The site on ribosomal silencing factor RsfS posed a problem of mixed chemistry. Aromatic and aliphatic side chains lay among charged groups and exposed loop backbone, so a binder had to cover a greasy surface while accommodating its polar neighbors. The starting design was a 68-residue minibinder that met this surface with two helices.

Target sequence: MKENSSIKEKALHPEQLKRERPAGSSGASAPGSTEECGGELDERICTALRSASDKKALDLVVLDLRAIASFTDYFLITSGTNPRQVQAIADEIVEQLKKQGTRAARVEGYSTAEWVLVDYGDFVVHVFEEKSRRFYDLERLWRDAARVELPPEFAPAGDSSLRKES

Starting binder sequence: PTVEEVKRAGRLGFHELLREYARKLRELEEKGLLSDEAAERVVREIMRKMRRLFAVAKRMLAEAYAAQ

The two are predicted to dock like this:
Amino acid sequence: MKENSSIKEKALHPEQLKRERPAGSSGASAPGSTEECGGELDERICTALRSASDKKALDLVVLDLRAIASFTDYFLITSGTNPRQVQAIADEIVEQLKKQGTRAARVEGYSTAEWVLVDYGDFVVHVFEEKSRRFYDLERLWRDAARVELPPEFAPAGDSSLRKES
Amino acid sequence: PTVEEVKRAGRLGFHELLREYARKLRELEEKGLLSDEAAERVVREIMRKMRRLFAVAKRMLAEAYAAQ
């Protein structure tokens, strides 16, 4: 019997999480900085976003694939400025989700850190080195996928790739 | 196969197609042939394969759900 049942194990209740308001820091380095990640997003994806943000990940995007693919629901895409940061982002995501009982089914590309893929089943995390992100231009592949509106704490800072300087 | 096995196989196939996409773009870049038009041709080829993968996975999932 296979059991990649992380979604069922974690079928908890956004309502309960709302009540418990973490009093801690607000978002720079600690994972406790995000209390509500927008009511639509799965708690696991919220943890991944917060973890990536804590490691200064850039250009955070979540794509909704439910209308397109049948084997996964979401892609989380983000960037690091160098291979070490890419690894650090991936490590933080994996560690924080593991603490919440969510294990990665597969990790690819970690050692080269140009494009790290972390497969969680219902969602897949893509962490790119910034140059590789631009070269591959996944937006072109997924132009028909809806983008999930992210809470402001993830969008403005992570969306600097198309910035004033460019 | 179970639902979970079909989903995993679908994701693996998807990851293989992403690697194929990456390889094709790198080959064009190395040959000095990468252009918006060439990249778009690669995108269309890869997405055609992706859509077939999605269709196969959808059919296999329907069968797997019916067997549960």

All structures and binding outcomes here are predictions, with no experimental measurements behind them. Each candidate was made from, and compared with, the best design so far, called the reference.

## Candidate 1: L53K

Binder L53, in helix 2, rested against target F71. Replacing it with lysine left computed binding about the same, and the starting design remained the reference. The lysine found no lasting partner, which suggested that the leucine's contact was dispensable.

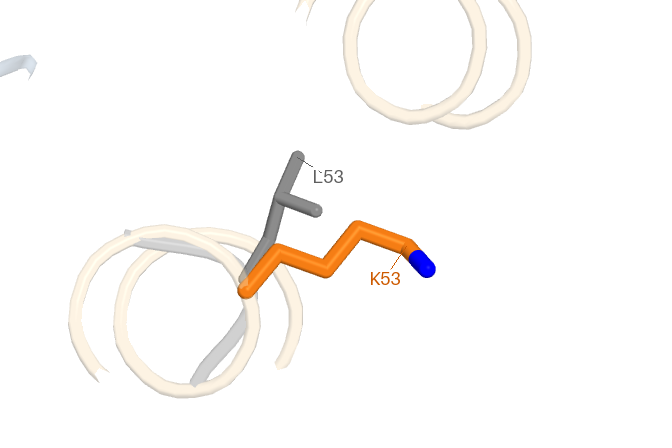
L53K is shown with the old side chain gray and the new one orange; target residues, blue in close-ups, are too distant to appear here. These views use one predicted model apiece and draw its polar contacts as dashes; the text counts only contacts that most of the models share.

## Candidate 2: A22W

In helix 1, binder A22 touched target Y136. Computed binding hardly moved with tryptophan in its place, and the edit was not kept. The large ring reached target E114, W115, F128 and S132 as well as Y136, but binder L25 and R26 lost their packing against target F135. These gains and losses may have cancelled.

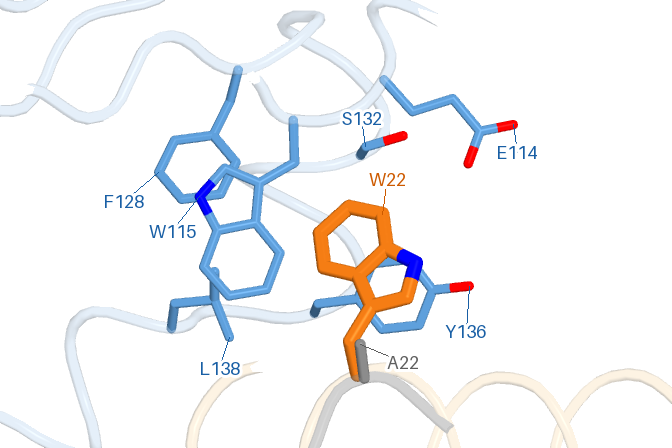
A22W is shown with target E114, W115, F128, S132, Y136 and L138.

## Candidate 3: A22L and E40S

This candidate changed both binder A22, beside target Y136, and binder E40, which formed a salt bridge with target R143. Computed binding went down sharply, and neither edit was retained.

In a shifted pose, L22 lay against target W115 and Y136, while S40 only grazed target R140. The lost salt bridge was a plausible cause, since position 22 had tolerated tryptophan, but neither edit was tested alone.

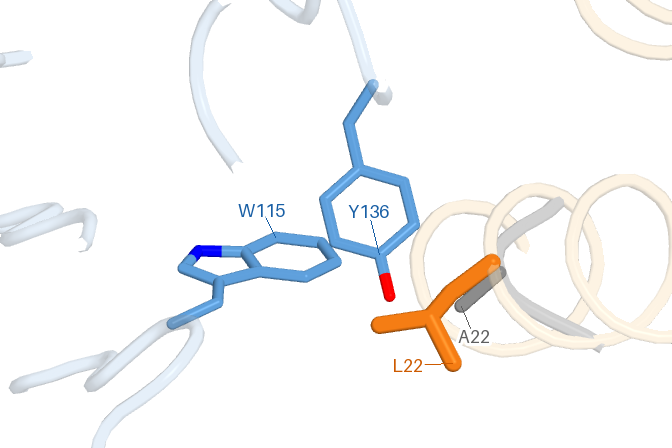
A22L is shown beside target W115 and Y136.

## Candidate 4: D36T

Binder D36, near the start of helix 2, made a salt bridge with target R140. Threonine there was computed to be highly unfavorable and was set aside. The binder could no longer be placed reliably on the target, leaving its contacts uncertain. Removing the negative charge probably cost an anchor for this end of the helix.

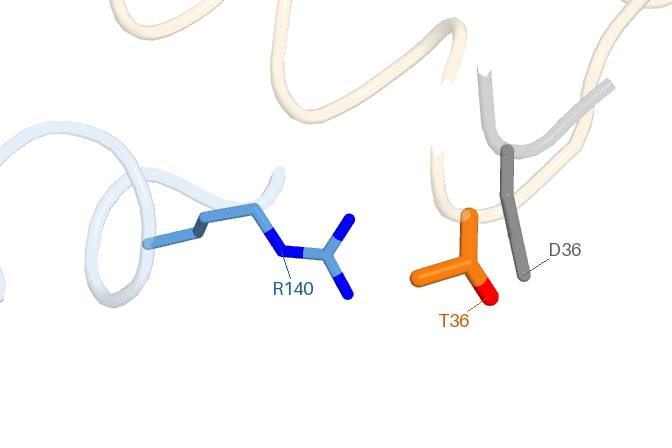
D36T is shown with target R140.

## Candidate 5: L12F

Binder L12, in helix 1, leaned on R106 in a target strand. With phenylalanine substituted, computed binding went down, so the leucine stayed. The ring held no consistent contact with the target. Its bulk and rigidity may have suited this spot poorly, though the contacts alone did not settle the cause.

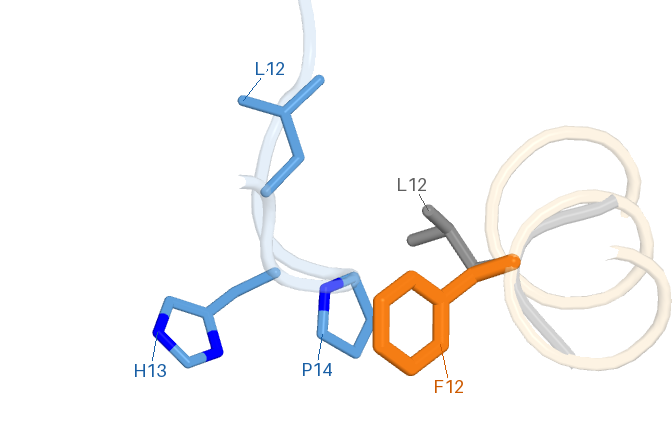
Binder edit L12F is shown with the target's own L12, H13 and P14.

## Candidate 6: E29V

Near the end of helix 1, binder E29 lay against target F135. The change to valine sent computed binding down steeply and was not kept. No trustworthy pose emerged. Valine removed the charge and introduced a branch next to the backbone, which helices tend to dislike, and either effect could have unsettled this region.

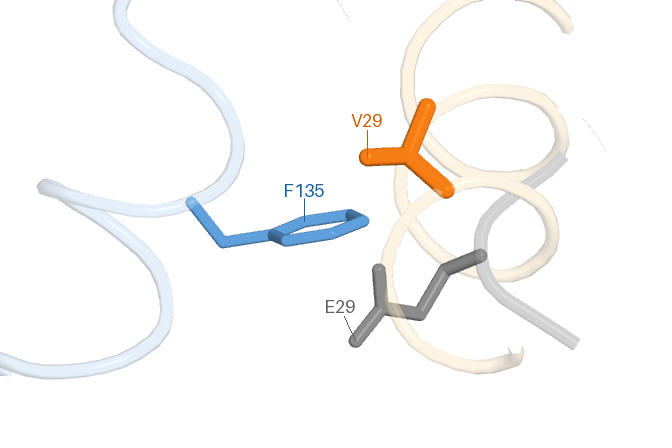
E29V is overlaid on the reference pose beside target F135.

## Candidate 7: L18H

Binder L18, midway along helix 1, contacted target W115. Computed binding went up substantially with histidine there, and this candidate became the reference.

The pose shifted, and H18 sat among target F75, W115 and W142, forming a hydrogen bond to W142. Histidine probably suited this aromatic pocket because it offered both a flat ring and a nitrogen able to pair with the tryptophan's ring NH. Binder H15 also gained a hydrogen bond to target D119, but that bond had already appeared in candidates that brought no improvement.

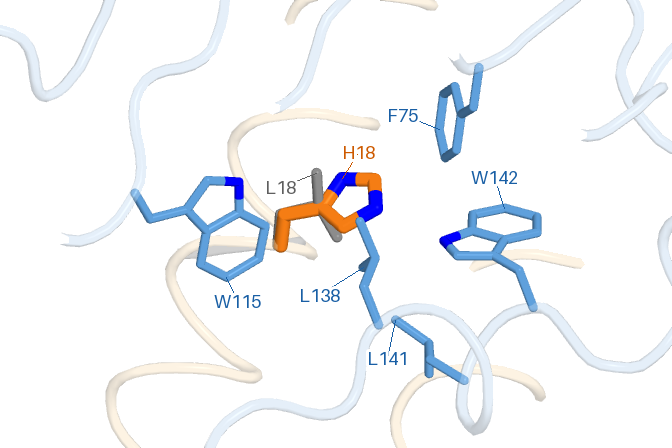
L18H is shown among target F75, W115, L138, L141 and W142.

## Candidate 8: Y21L

Binder Y21, in helix 1, packed against target Y136 and L141 and hydrogen-bonded to the backbone of Y136. Exchanging it for leucine was computed to be strongly unfavorable, and tyrosine was retained. L21 merely brushed those target residues. It apparently lacked the reach to fill the space, and it had no hydroxyl for the backbone bond.

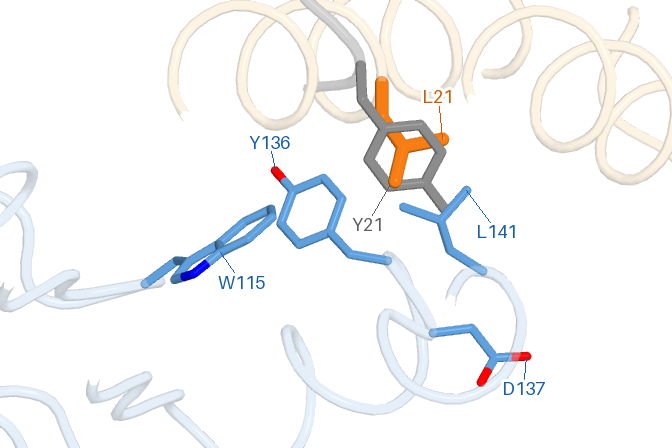
Y21L is shown with target W115, Y136, D137 and L141.

## Candidate 9: F54N

In helix 2, binder F54 covered target loop residues I68, A69 and F71, along with target W142. Asparagine in its place was computed to be favorable and joined L18H in the new reference.

N54 stayed against target A69 and F71 and hydrogen-bonded to both the backbone and side chain of target S70. As the pose shifted, binder R51 also gained a salt bridge with target D144. A small amide can satisfy exposed polar groups on a loop, although the benefit may have depended on the surrounding rearrangement.

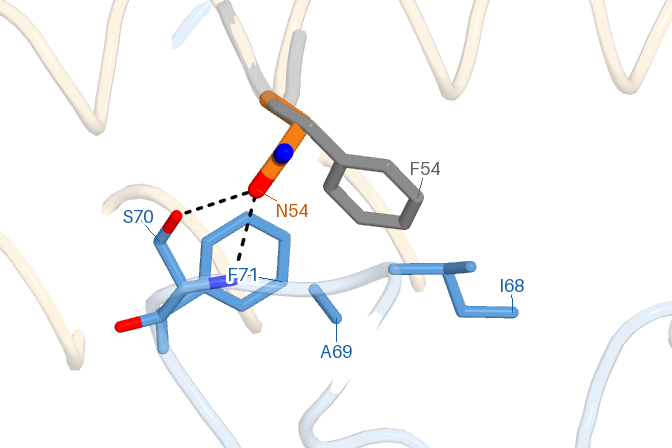
F54N is shown beside target I68, A69, S70 and F71.

## Candidate 10: R59M and E63S

Binder R59 and E63, late in helix 2, had no stable partners on the target. Changing them to methionine and serine made little difference to computed binding, and the reference stood. The pose moved, but neither new side chain engaged the target, consistent with positions outside the interface.

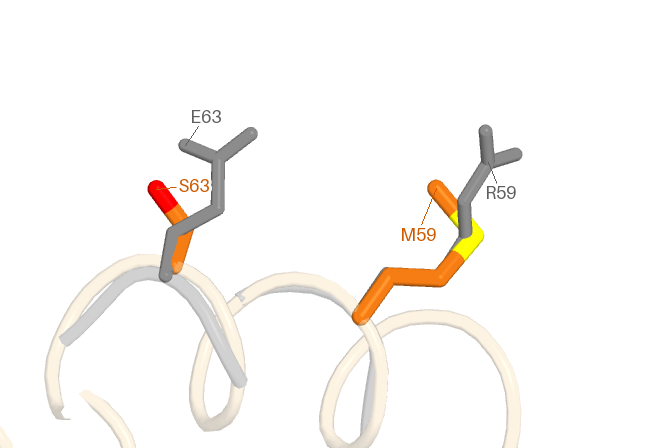
R59M and E63S are shown with no target residue near enough to draw.

## Candidate 11: E63K

Binder E63, which lacked a persistent target contact, was next changed alone to lysine. The charge reversal was computed to be roughly neutral and was not carried forward. Despite a shift in pose, K63 also remained unpartnered, so charge here seemed to matter little.

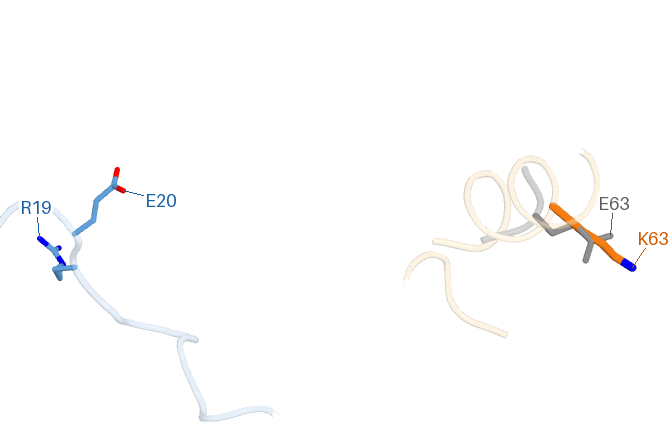
E63K is shown with target R19 and E20.

## Candidate 12: F14L and V43I

Binder F14, in helix 1, touched target A69, F71 and W142, while binder V43, in helix 2, touched target R140 and L141. With leucine and isoleucine in their respective places, computed binding went up, and both edits entered the reference.

L14 contacted target F71, F75 and W142, and I43 kept the valine's partners. In the shifted pose, binder H18 reached target L138, while binder R51 lost its bridge to target D144. Leucine may have let helix 1 settle better among the aromatics, and isoleucine may have filled its space more fully, but their contributions could not be separated.

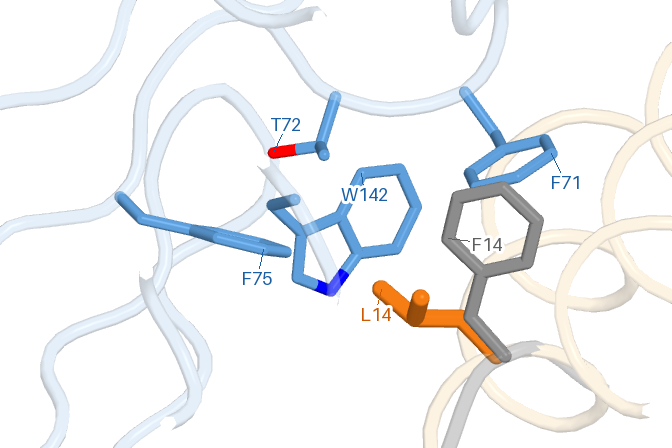
F14L is shown with target F71, T72, F75 and W142.

## Candidate 13: E29D

Binder E29, still against target F135, was shortened to aspartate. Computed binding held about level, and the reference kept glutamate. D29 preserved the contact. Set beside the valine result, this suggested that an acidic side chain, or one without valine's branching, mattered more than exact length.

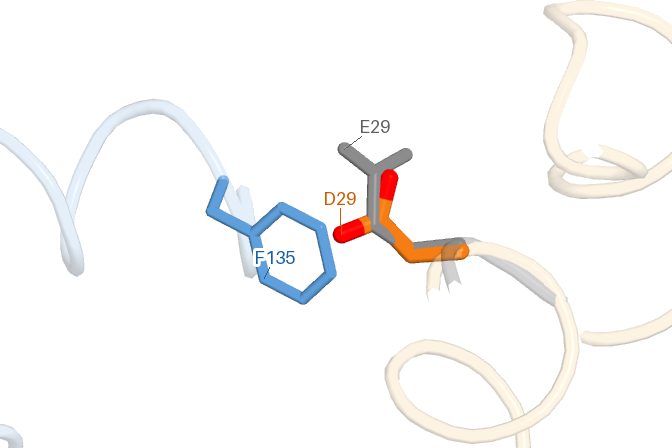
E29D is shown next to target F135.

## Candidate 14: N54F

Binder N54 now touched target A69 and hydrogen-bonded to the backbone of target I68 and S70 and to the S70 side chain. Restoring phenylalanine left computed binding essentially unchanged, so asparagine stayed.

The ring again covered target I68, A69, F71 and W142, in a shifted pose, and this packing apparently made up for the lost hydrogen bonds. Asparagine's earlier advantage may therefore have depended on context, since binder positions 14 and 43 had changed in between.

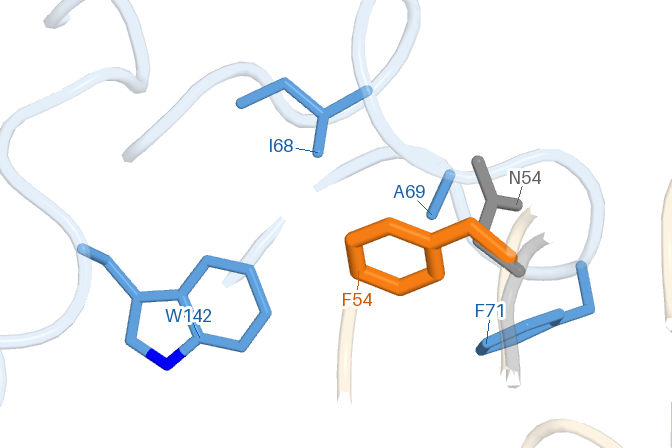
N54F is shown with target I68, A69, F71 and W142.

## Candidate 15: D36K

Binder D36 held target R140 through a salt bridge and a backbone hydrogen bond. Computed binding went far down when it became lysine, and the edit was dropped. As with threonine, no dependable pose was obtained. Both results pointed to a need for the carboxylate, and lysine may also have repelled the arginine.

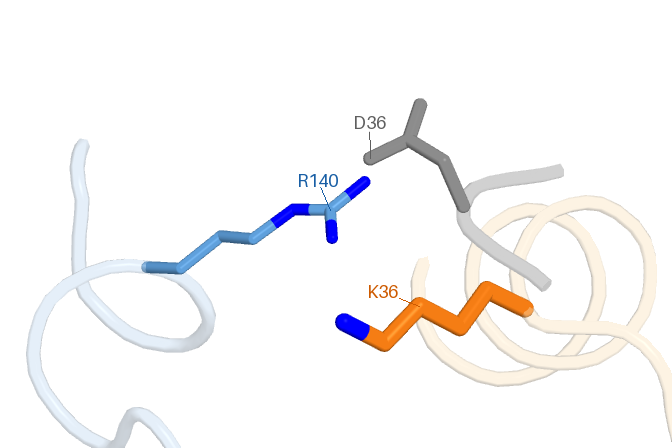
D36K is overlaid on the reference pose near target R140.

## Candidate 16: G10A

Binder G10, in helix 1, made only glancing contact with target F71. Alanine produced no clear change in computed binding and was not adopted. Its methyl group did rest on that ring, as did binder N54, but the added packing was presumably too minor to matter.

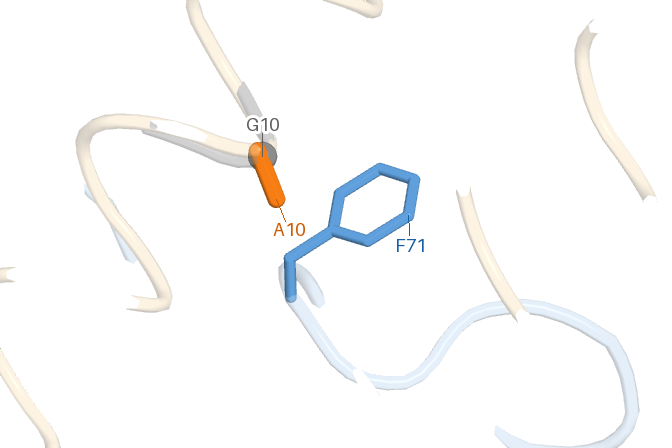
G10A is shown beside target F71.

## Candidate 17: L12A

Binder L12, lying against target R106, was trimmed to alanine. Computed binding stayed close to that of the reference, which was retained. A12 scarcely reached the arginine, implying that this contact contributed little. The earlier penalty for phenylalanine thus more likely came from accommodating the ring than from losing the contact.

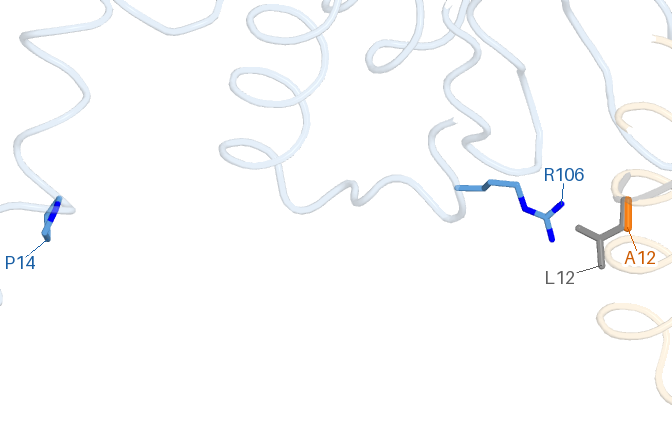
L12A is shown with target P14 and R106.

## The resulting design

The best design overall was candidate 12, which carried F14L, L18H, V43I and F54N. Its computed binding was far above that of the starting design, and its interface was predicted with confidence.

Final binder sequence: PTVEEVKRAGRLGLHELHREYARKLRELEEKGLLSDEAAERVIREIMRKMRRLNAVAKRMLAEAYAAQ

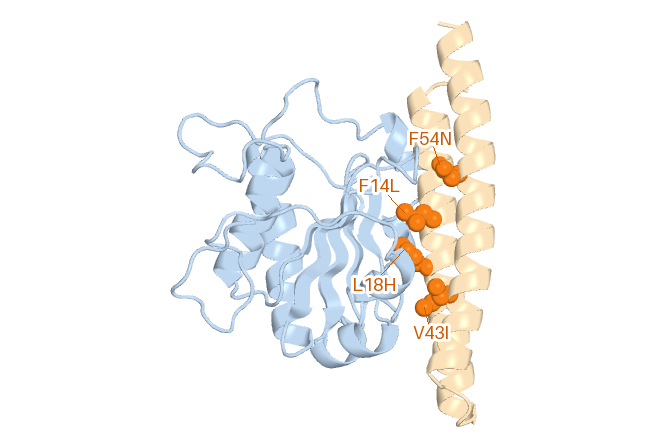
The whole complex is shown with the target pale blue, the binder pale orange and the side chains that differ from the start as orange spheres.

## What the target asked of a binder

At the center, the predictions favored rings that could both pack and form hydrogen bonds: histidine at binder position 18, among target F75, W115 and W142, and tyrosine at 21, against target Y136 and L141. Leucine was much poorer at either position. Nearby, aliphatic binder residues L14 and I43 were favored as a pair. At binder position 54, facing the loop around target S70, asparagine did as well as phenylalanine or better, depending on the other edits present.

At the rim, the predictions favored acidic side chains. The case was clearest for binder D36 opposite target R140, and less certain for binder E40 near target R140 and R143. Binder position 29, beside target F135, accepted glutamate or aspartate.

The binder edits to avoid were removal or reversal of the charge at 36, valine at 29, phenylalanine at 12, and A22L combined with E40S. Extra packing at 10 or 22 and the edits tried at 53, 59 and 63 brought no predicted gain.